# Mutating a minibinder against a Flavobacterium MORN repeat variant

The target is a MORN repeat variant from Flavobacterium, possibly a single domain of the full protein.

Target sequence: MRKLILLLSFIILSLSSCKTRPLNQKIDKKREGLWIEKYSQDSALYKSIGKYKNDDPIKKWRYYQNSKLIKKEKYKQSSCFTRIYHRNGKIQSKGKTVLDNSTKYAHWYYSGNWNFYNEKGKLILKRFYQKGDLVSETLVKK

Starting binder sequence: MNEKEIKEILEAQIAAGAPPEKFLELFKKMDPEERKIAFEVAIIHFPHSKHIEELKEILEEDKKK

Structure prediction before any mutation:
């Protein structure tokens, strides 16, 4: 009976430890795990949700203004596949950003093909970037 | 400048990889209404930068005026 009580106590403590994941955690002053951030500016309420590992954003991120999705990100290594939305919820632009740590300052810059859409969801502009430099641009006629 | 003009100028610099420090310098020179627009650009394009908190502090100071 005494060993059963101690075993049950250990199991209960273990289950509590497994179920209590901290939100907005910092480990050694670096952001870690699930992060949900909110900021109010006048009538604009901004919200972001995603994960950090050692202060680096990872996996999927979502950004909201007044409960409407304004941006989605998908981090893969040093690349971020990005979708930005108009206030009406239709796609505004999509493309990729890339992290460059080879210079004095770490930079995320536009890289590769970027598509831009009007508020009706129609493609209106294509751009090609190399390390943030706009290399070519094509207006898409309707 | 209106909202569209501010966004176009700032987004072109961001696409070119302008560092958040340069954005912060421009942010400080704006008036309070322009800063509200510029903050939307910042939170969209470099939400993970430590400079976001400094932008928020400036916006909070604007509210006290």
């Amino acid at each position: 009976m005494r060993k059963l009580i101690l075993l049950l106590s250990f199991i209960i403590l273990s289950l509590s430890s497994c179920k209590t994941r901290p939100l907005n955690q910092k480990i050694d002053k670096k952001r870690e795990g699930l992060w949900i951030e909110k900021y109010s500016q006048d009538s604009a309420l901004y919200k972001s949700i995603g994960k950090y590992k050692n202060d680096d954003p990872i996996k999927k991120w979502r950004y909201y203004q007044n409960s409407k999705l304004i941006k989605k990100e998908k981090y893969k290594q040093s690349s971020c596949f990005t979708r930005i939305y108009h206030r009406n919820g239709k796609i505004q632009s999509k493309g990729k950003t890339v992290l460059d740590n080879s210079t004095k300052y770490a930079h995320w810059y536009y890289s590769g093909n970027w598509n831009f859409y009007n508020e009706k969801g129609k493609l209106i502009l294509k751009r090609f970037y190399q390390k943030g430099d706009l290399v070519s641009e094509t207006l898409v006629k309707k | 400048m209106n909202e569209k003009e501010i966004k176009e100028i700032l987004e072109a610099q961001i696409a070119a990889g302008a560092p958040p420090e340069k954005f912060l310098e421009l942010f400080k020179k704006m008036d309070p209404e322009e800063r509200k627009i510029a903050f939307e650009v910042a939170i969209i394009h470099f939400p993970h930068s430590k400079h976001i908190e400094e932008l928020k502090e400036i916006l909070e100071e604007d509210k006290k005026k």

All structures and mutation effects described here are inferred from computational predictions, not measured.

## 1. E40K/I44E

In binder helix 3, Glu40 lies against target Tyr46 and forms a salt bridge with target Arg87, while Ile44 touches target Ile70 and hydrogen-bonds through its backbone to target Lys71. The modelled interface deteriorates, so the starting binder remains the parent sequence.

The binder shifts, leaving Lys40 against target Gln41 and Glu44 only grazing target Lys71. Losing the salt bridge or the hydrophobic side chain could each be costly, and this candidate cannot separate them.

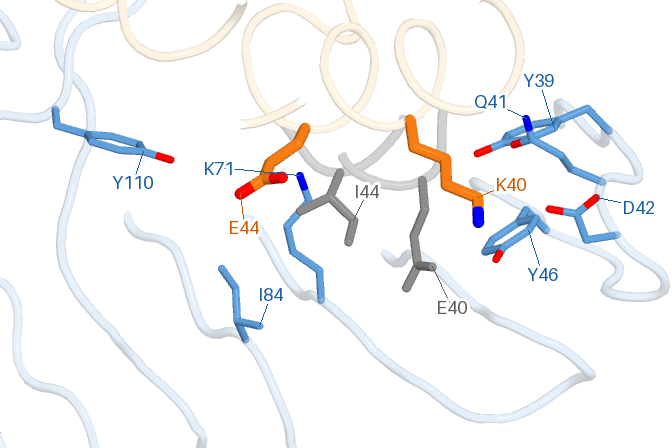
E40K/I44E, with old side chains in gray, new ones in orange and target residues, including Gln41, Tyr46 and Lys71, in blue. Only one of the repeated predictions is pictured each time, with dashes for its possible hydrogen bonds; the text goes by what most predictions agree on, which may be fewer bonds.

## 2. E60P

Glu60, in binder helix 4, hydrogen-bonds to target Tyr39. Proline here is predicted to be harmful and is dropped.

Pro60 makes no lasting contact, and binder Phe39 and Leu59 lose target Tyr46 and Tyr39, respectively. Besides removing a hydrogen bond, proline may distort the helix, since it lacks a backbone amide hydrogen.

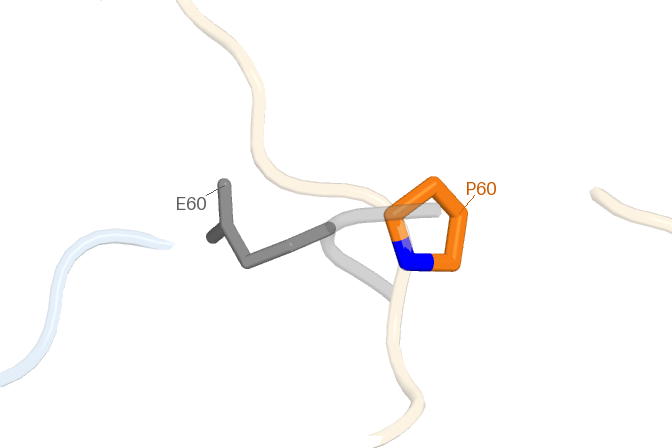
E60P, with the old binder overlaid on the new pose and no target residue near enough to draw.

## 3. H48V

Binder loop residue His48 nestles against target Tyr52, Pro57 and Trp61. It hydrogen-bonds to target Tyr52, Tyr63, Glu73 and Tyr75, and through its backbone to target Arg31. Valine leaves predicted affinity about the same, and the parent sequence stands.

Val48 keeps the packing, extends it to target Tyr63 and makes a backbone hydrogen bond to target Tyr75. Nonpolar contact in this aromatic pocket may offset the lost polar bonds.

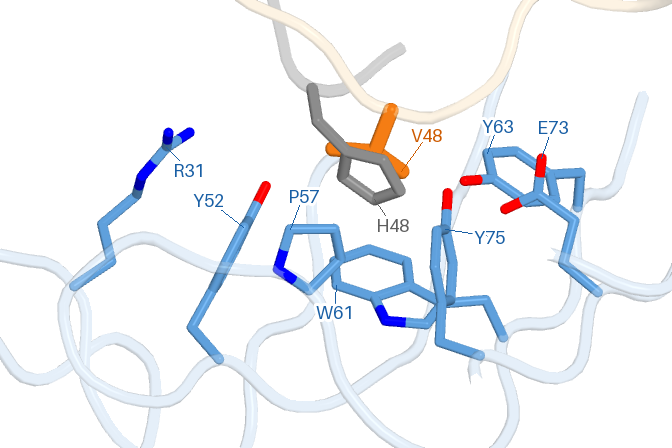
H48V among target Tyr52, Pro57, Trp61, Tyr63, Glu73 and Tyr75.

## 4. L59F

Leu59, in binder helix 4, rests on target Tyr39 and Gln41. The mutation is predicted to be harmless, but brings no gain and is not kept.

Phe59 retains only target Gln41. Elsewhere, binder Glu11 gains a salt bridge to target Arg127 while binder Phe39 leaves target Tyr46, so gains and losses may cancel.

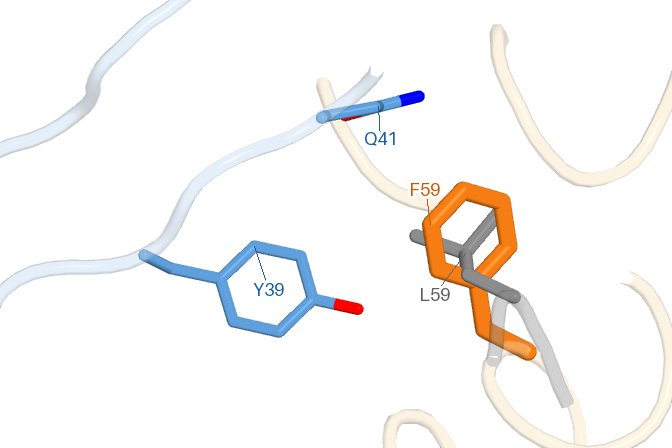
L59F beside target Tyr39 and Gln41.

## 5. A16S

Ala16, in binder helix 1, just brushes target Gly132. The modelled interface is essentially unchanged, and alanine stays.

Ser16 makes only glancing contact with target Gly132 and Asp133. Its hydroxyl apparently finds no useful partner.

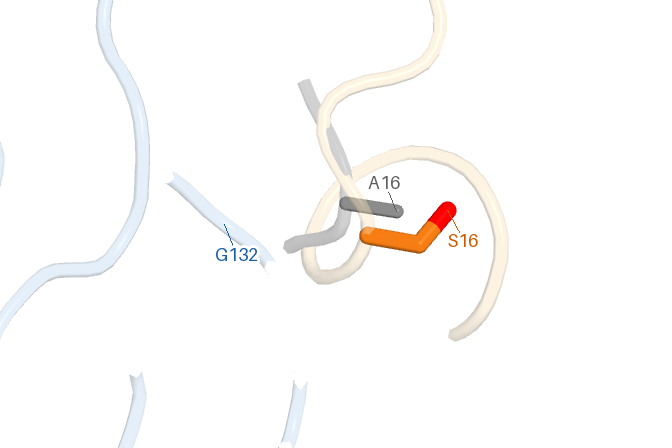
A16S near target Gly132.

## 6. I44K

Binder Ile44, which touches target Ile70 and bonds through its backbone to target Lys71, now changes alone. Lysine is expected to reduce affinity and is rejected.

Lys44 keeps the backbone bond and lies against target Ile84, while binder Ala15 loses its backbone hydrogen bond with target Tyr110. A positive charge probably sits poorly among the target's isoleucines and lysine.

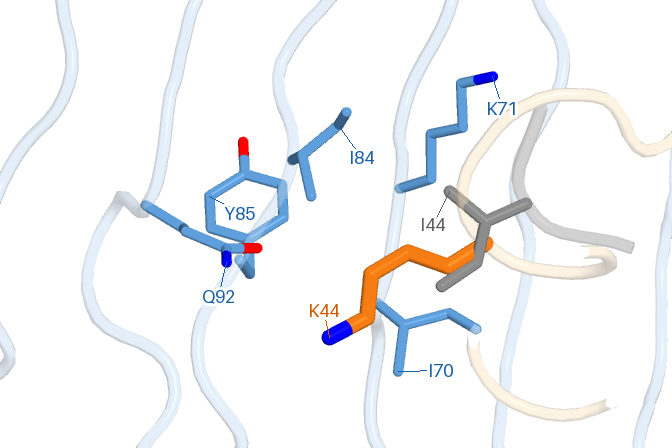
I44K with target Ile70, Lys71 and Ile84.

## 7. A15I

Ala15, in binder helix 1, sits against target Tyr110 and Tyr129 and shares a backbone-to-backbone hydrogen bond with the former. Predicted affinity hardly moves, so the parent sequence is retained.

Ile15 touches both rings but lacks that bond, and the backbone bond from binder Gly17 to target His107 also disappears. Added hydrophobic surface may merely compensate for a poorer backbone fit.

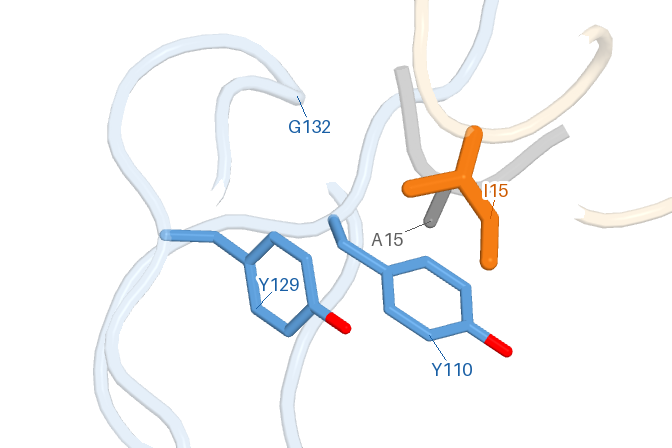
A15I with target Tyr110, Tyr129 and Gly132.

## 8. A15L/K56M

This candidate changes binder Ala15, next to target Tyr110 and Tyr129, together with Lys56 of binder helix 4, which leans on target Tyr39. The pair is predicted to be harmful and is discarded.

Leu15 touches only target Tyr110, without the backbone bond, while Met56 stays on target Tyr39. Either mutation could be responsible on this evidence.

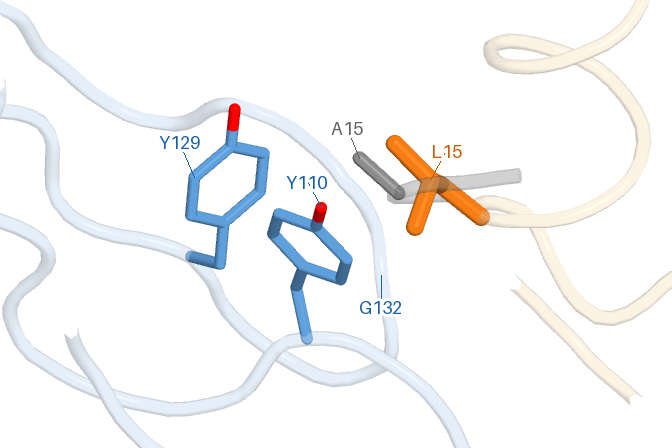
The A15L site, with target Tyr110, Tyr129 and Gly132.

## 9. L59Y

Tyrosine replaces binder Leu59, which contacts target Tyr39 and Gln41. The modelled interface deteriorates, and leucine stays.

Tyr59 keeps only target Gln41, just as phenylalanine does. Since phenylalanine is tolerated, ring size alone is an unlikely cause. The extra hydroxyl may be costly to accommodate, though the contacts do not show how.

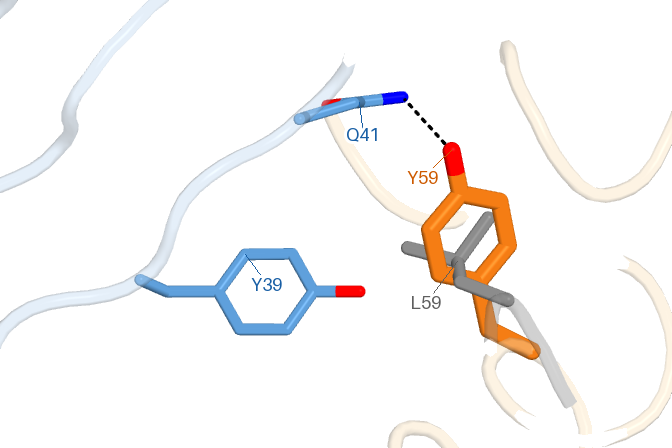
L59Y beside target Tyr39 and Gln41.

## 10. A15L

Binder Ala15, with its backbone bond to target Tyr110 and contact with target Tyr129, becomes leucine on its own. The mutation is predicted to be harmless, without earning a place in the parent sequence.

Like isoleucine, Leu15 touches both tyrosines and gives up the backbone bond. This points to K56M, alone or in combination with A15L, as the liability in candidate 8.

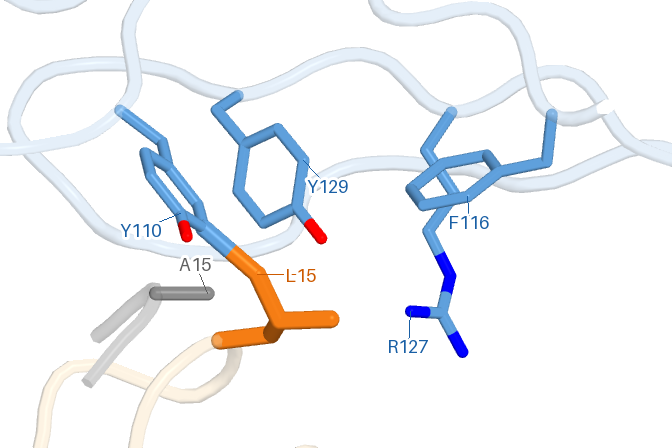
A15L with target Tyr110, Phe116, Arg127 and Tyr129.

## 11. P47G/H51K

Binder Pro47, in the loop before helix 4, rests on target Tyr63, while binder His51, within that helix, has no stable target contact. The modelled interface improves, and both mutations enter the parent sequence.

Gly47 only skims target Arg31, Glu37 and Tyr52, and Lys51 finds no steady partner, so direct contacts do not explain the gain. Glycine might relax the loop, or lysine might favor the helix, but neither is tested alone.

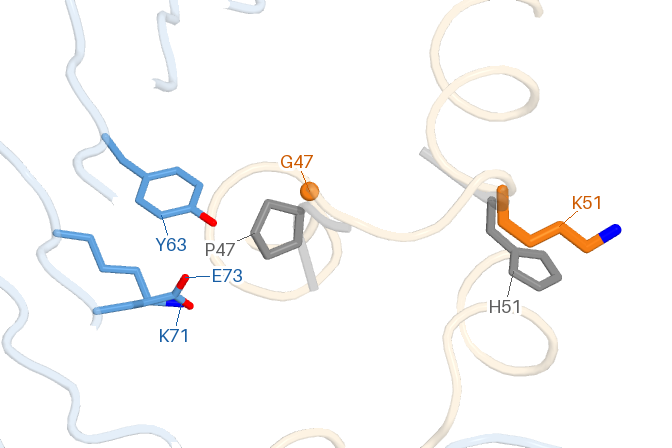
P47G/H51K with target Tyr63, Lys71 and Glu73.

## 12. K56L

Binder Lys56 lies along target Tyr39. Leucine is expected to enhance affinity and is carried forward.

Leu56 touches target Tyr39 and Gln41. Binder Ile52 also settles onto target Tyr39, while binder Phe39 trades that ring for target Gln41. A branched, uncharged side chain plausibly suits the tyrosine. Shape may matter as well as hydrophobicity, given the result with methionine in candidate 8.

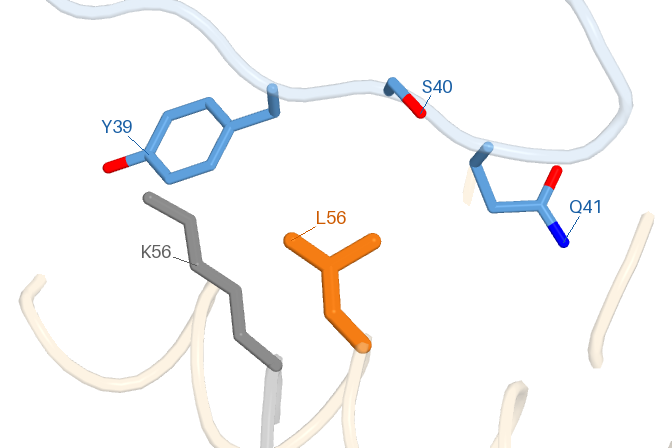
K56L beside target Tyr39, Ser40 and Gln41.

## 13. H48Y/L56R

Binder His48 occupies the pocket lined by target Tyr52, Pro57, Trp61 and Tyr75, and binder Leu56 covers target Tyr39 and Gln41. The modelled interface deteriorates sharply, and neither mutation is kept.

Tyr48 lies outside the pocket, against target Glu37 and Tyr39, and Arg56 retains only target Gln41. Tyrosine may be too large for the pocket, while arginine restores a charge where leucine is preferred to lysine. Both could contribute.

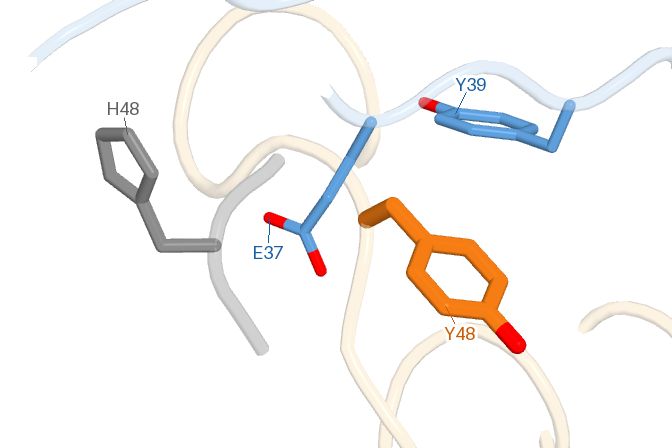
H48Y near target Glu37 and Tyr39, with the old binder overlaid on the new pose.

## 14. I52M/L59V

In binder helix 4, Ile52 touches target Tyr39 and Leu59 touches target Gln41. Together the mutations are expected to reduce affinity greatly, so both are dropped.

Val59 still reaches target Gln41, but Met52 has no persistent contact, and binder Glu21 leaves target Tyr105. Lost packing on the tyrosines and valine's low helix propensity are both plausible causes.

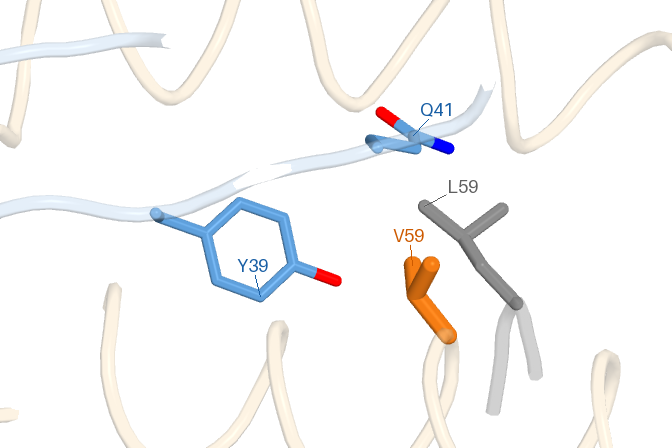
The L59V site, with target Tyr39 and Gln41.

## 15. A15R/L56K

Arginine replaces binder Ala15 beside target Tyr110 and Tyr129, and binder Leu56, on target Tyr39 and Gln41, reverts to lysine. The candidate is predicted to be very harmful and is set aside.

The binder moves, and Arg15 exchanges both tyrosines and the backbone bond for target Phe116. Lys56 keeps only target Tyr39. Undoing K56L probably explains part of the loss, and the long, charged arginine may add to it.

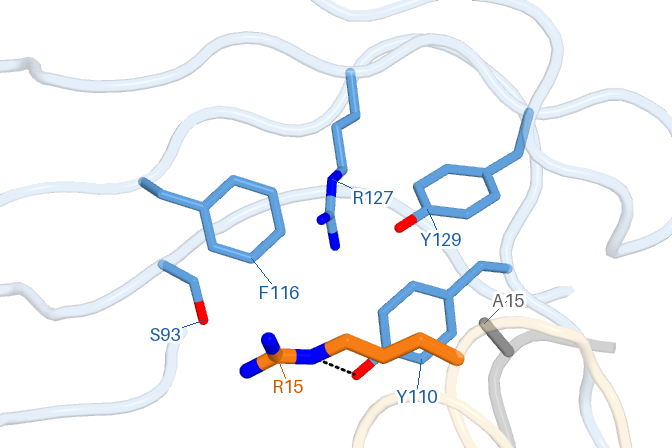
The A15R site, with target Tyr110, Phe116, Arg127 and Tyr129.

## 16. A15T/I44W

Binder Ala15 adjoins target Tyr110 and Tyr129. Binder Ile44 now touches target Ile84 and still bonds through its backbone to target Lys71. Predicted affinity falls steeply, and the parent sequence stands.

Thr15 preserves alanine's contacts and adds a hydrogen bond to the backbone of target Gly132. Trp44 loses isoleucine's contacts and spreads over target Tyr46, Tyr63, Tyr64 and Ile70. The bulky tryptophan seems the likelier cause, although it is not isolated. Touching more residues does not guarantee a better fit.

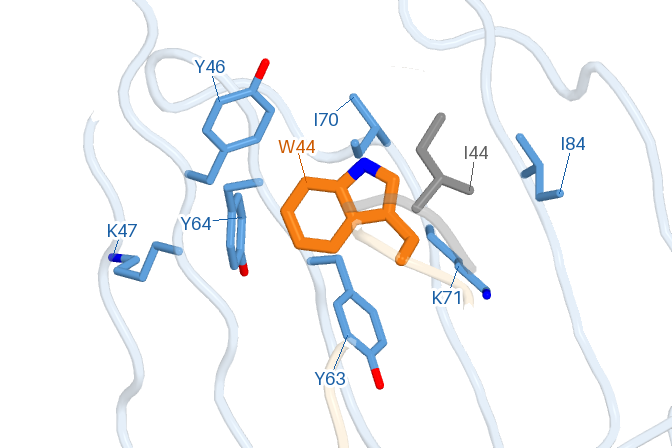
The I44W site among target Tyr46, Tyr63, Tyr64, Ile70, Lys71 and Ile84.

## 17. E21S

Glu21, in binder helix 2, lies against target Tyr105. With serine the modelled interface deteriorates severely, so glutamate is retained.

Ser21 has no stable contact, and binder His48 loses its hydrogen bond to target Glu73. Serine is probably too short to reach the ring, whereas glutamate's methylene groups can pack there despite its charged tip.

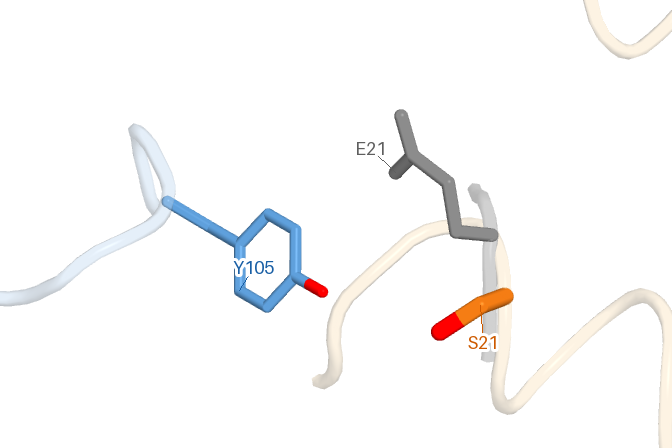
E21S near target Tyr105.

## 18. H45Y

His45, in binder helix 3, makes only faint contact with target Lys71, Ile84 and Tyr110. Tyrosine is predicted to be strongly harmful and is rejected.

Tyr45 takes over target Ile84 from binder Ile44. Binder His48 again loses its bond to target Glu73, and binder Leu56 leaves target Gln41. The larger ring may crowd its neighbor and disturb the seating of the helix.

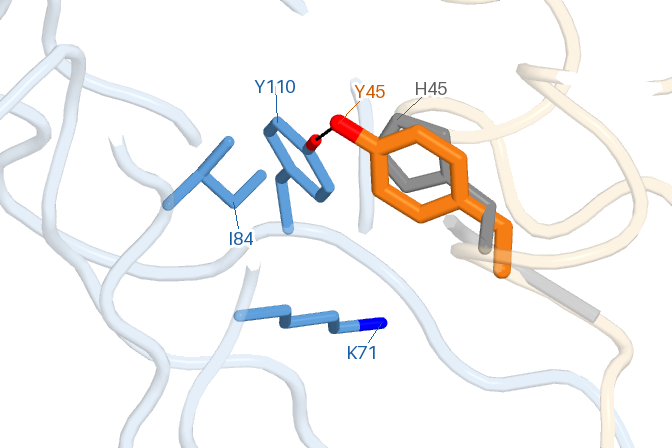
H45Y with target Lys71, Ile84 and Tyr110.

## 19. A18I

Ala18, in the loop between binder helices 1 and 2, has no consistent contact with the target. Isoleucine is expected to enhance affinity and joins the parent sequence.

Ile18 has no such contact either, and binder Leu56 loses target Gln41, so the contacts offer no explanation. The larger side chain might steady the loop that presents binder Gly17 and Pro19 to target His107.

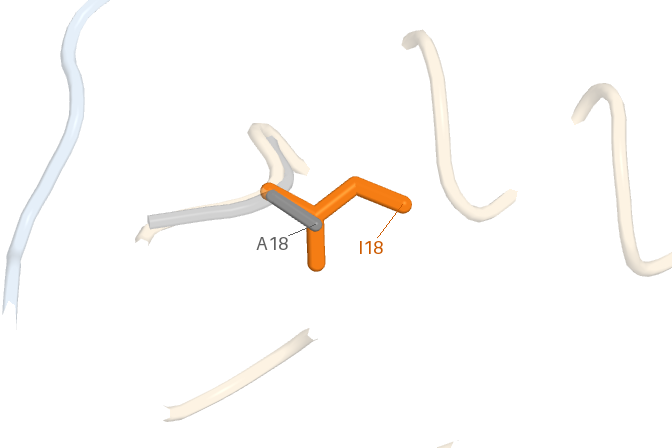
A18I, with no target residue close enough to draw.

## The final design and what the target favors

The best design is candidate 19, carrying A18I/P47G/H51K/K56L. Its interface is confidently modelled and greatly improved over the start.

Final binder sequence: MNEKEIKEILEAQIAAGIPPEKFLELFKKMDPEERKIAFEVAIIHFGHSKKIEELLEILEEDKKK

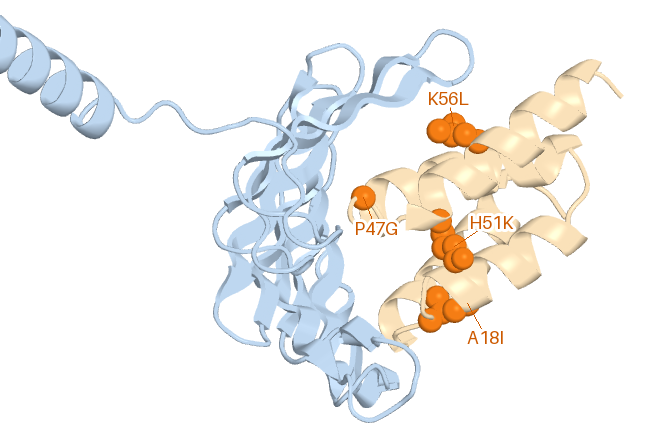
The final complex, with the target in pale blue, the binder in pale orange and side chains that differ from the start as orange spheres.

The predictions favor a binder that covers the target's tyrosines with closely fitting side chains. Around target Tyr39, Gln41 and Tyr46, binder Phe39, Ile43, Ile52, Leu56 and Leu59 form a hydrophobic face. Leucine at 56 is the clearest gain at a contacting position. Position 59 tolerates phenylalanine but not tyrosine, and proline at 60 is disfavored. Binder Lys50 and Lys63 add salt bridges to target Asp55 and Asp42, whose value is untested.

Toward the binder's N terminus, Ala15 and Gly17 make backbone hydrogen bonds to target Tyr110 and His107, while binder Pro19, Glu21 and Lys22 gather around target Tyr105. Alanine suffices at 15, where isoleucine and leucine add nothing, and position 21 appears to need more reach than serine offers.

Binder His48 fills the aromatic pocket around target Trp61. Valine is tolerated there, whereas tyrosine, tried only alongside another mutation, ends up outside it. Nearby, the predictions favor keeping binder Ile44 and His45: every candidate with a charge at 44 or a larger aromatic group at either position fares worse.

Finally, the predictions favor binder Ile18 and the Gly47/Lys51 pair, which have little or no target contact and may help by shaping the loops that carry the contacting residues.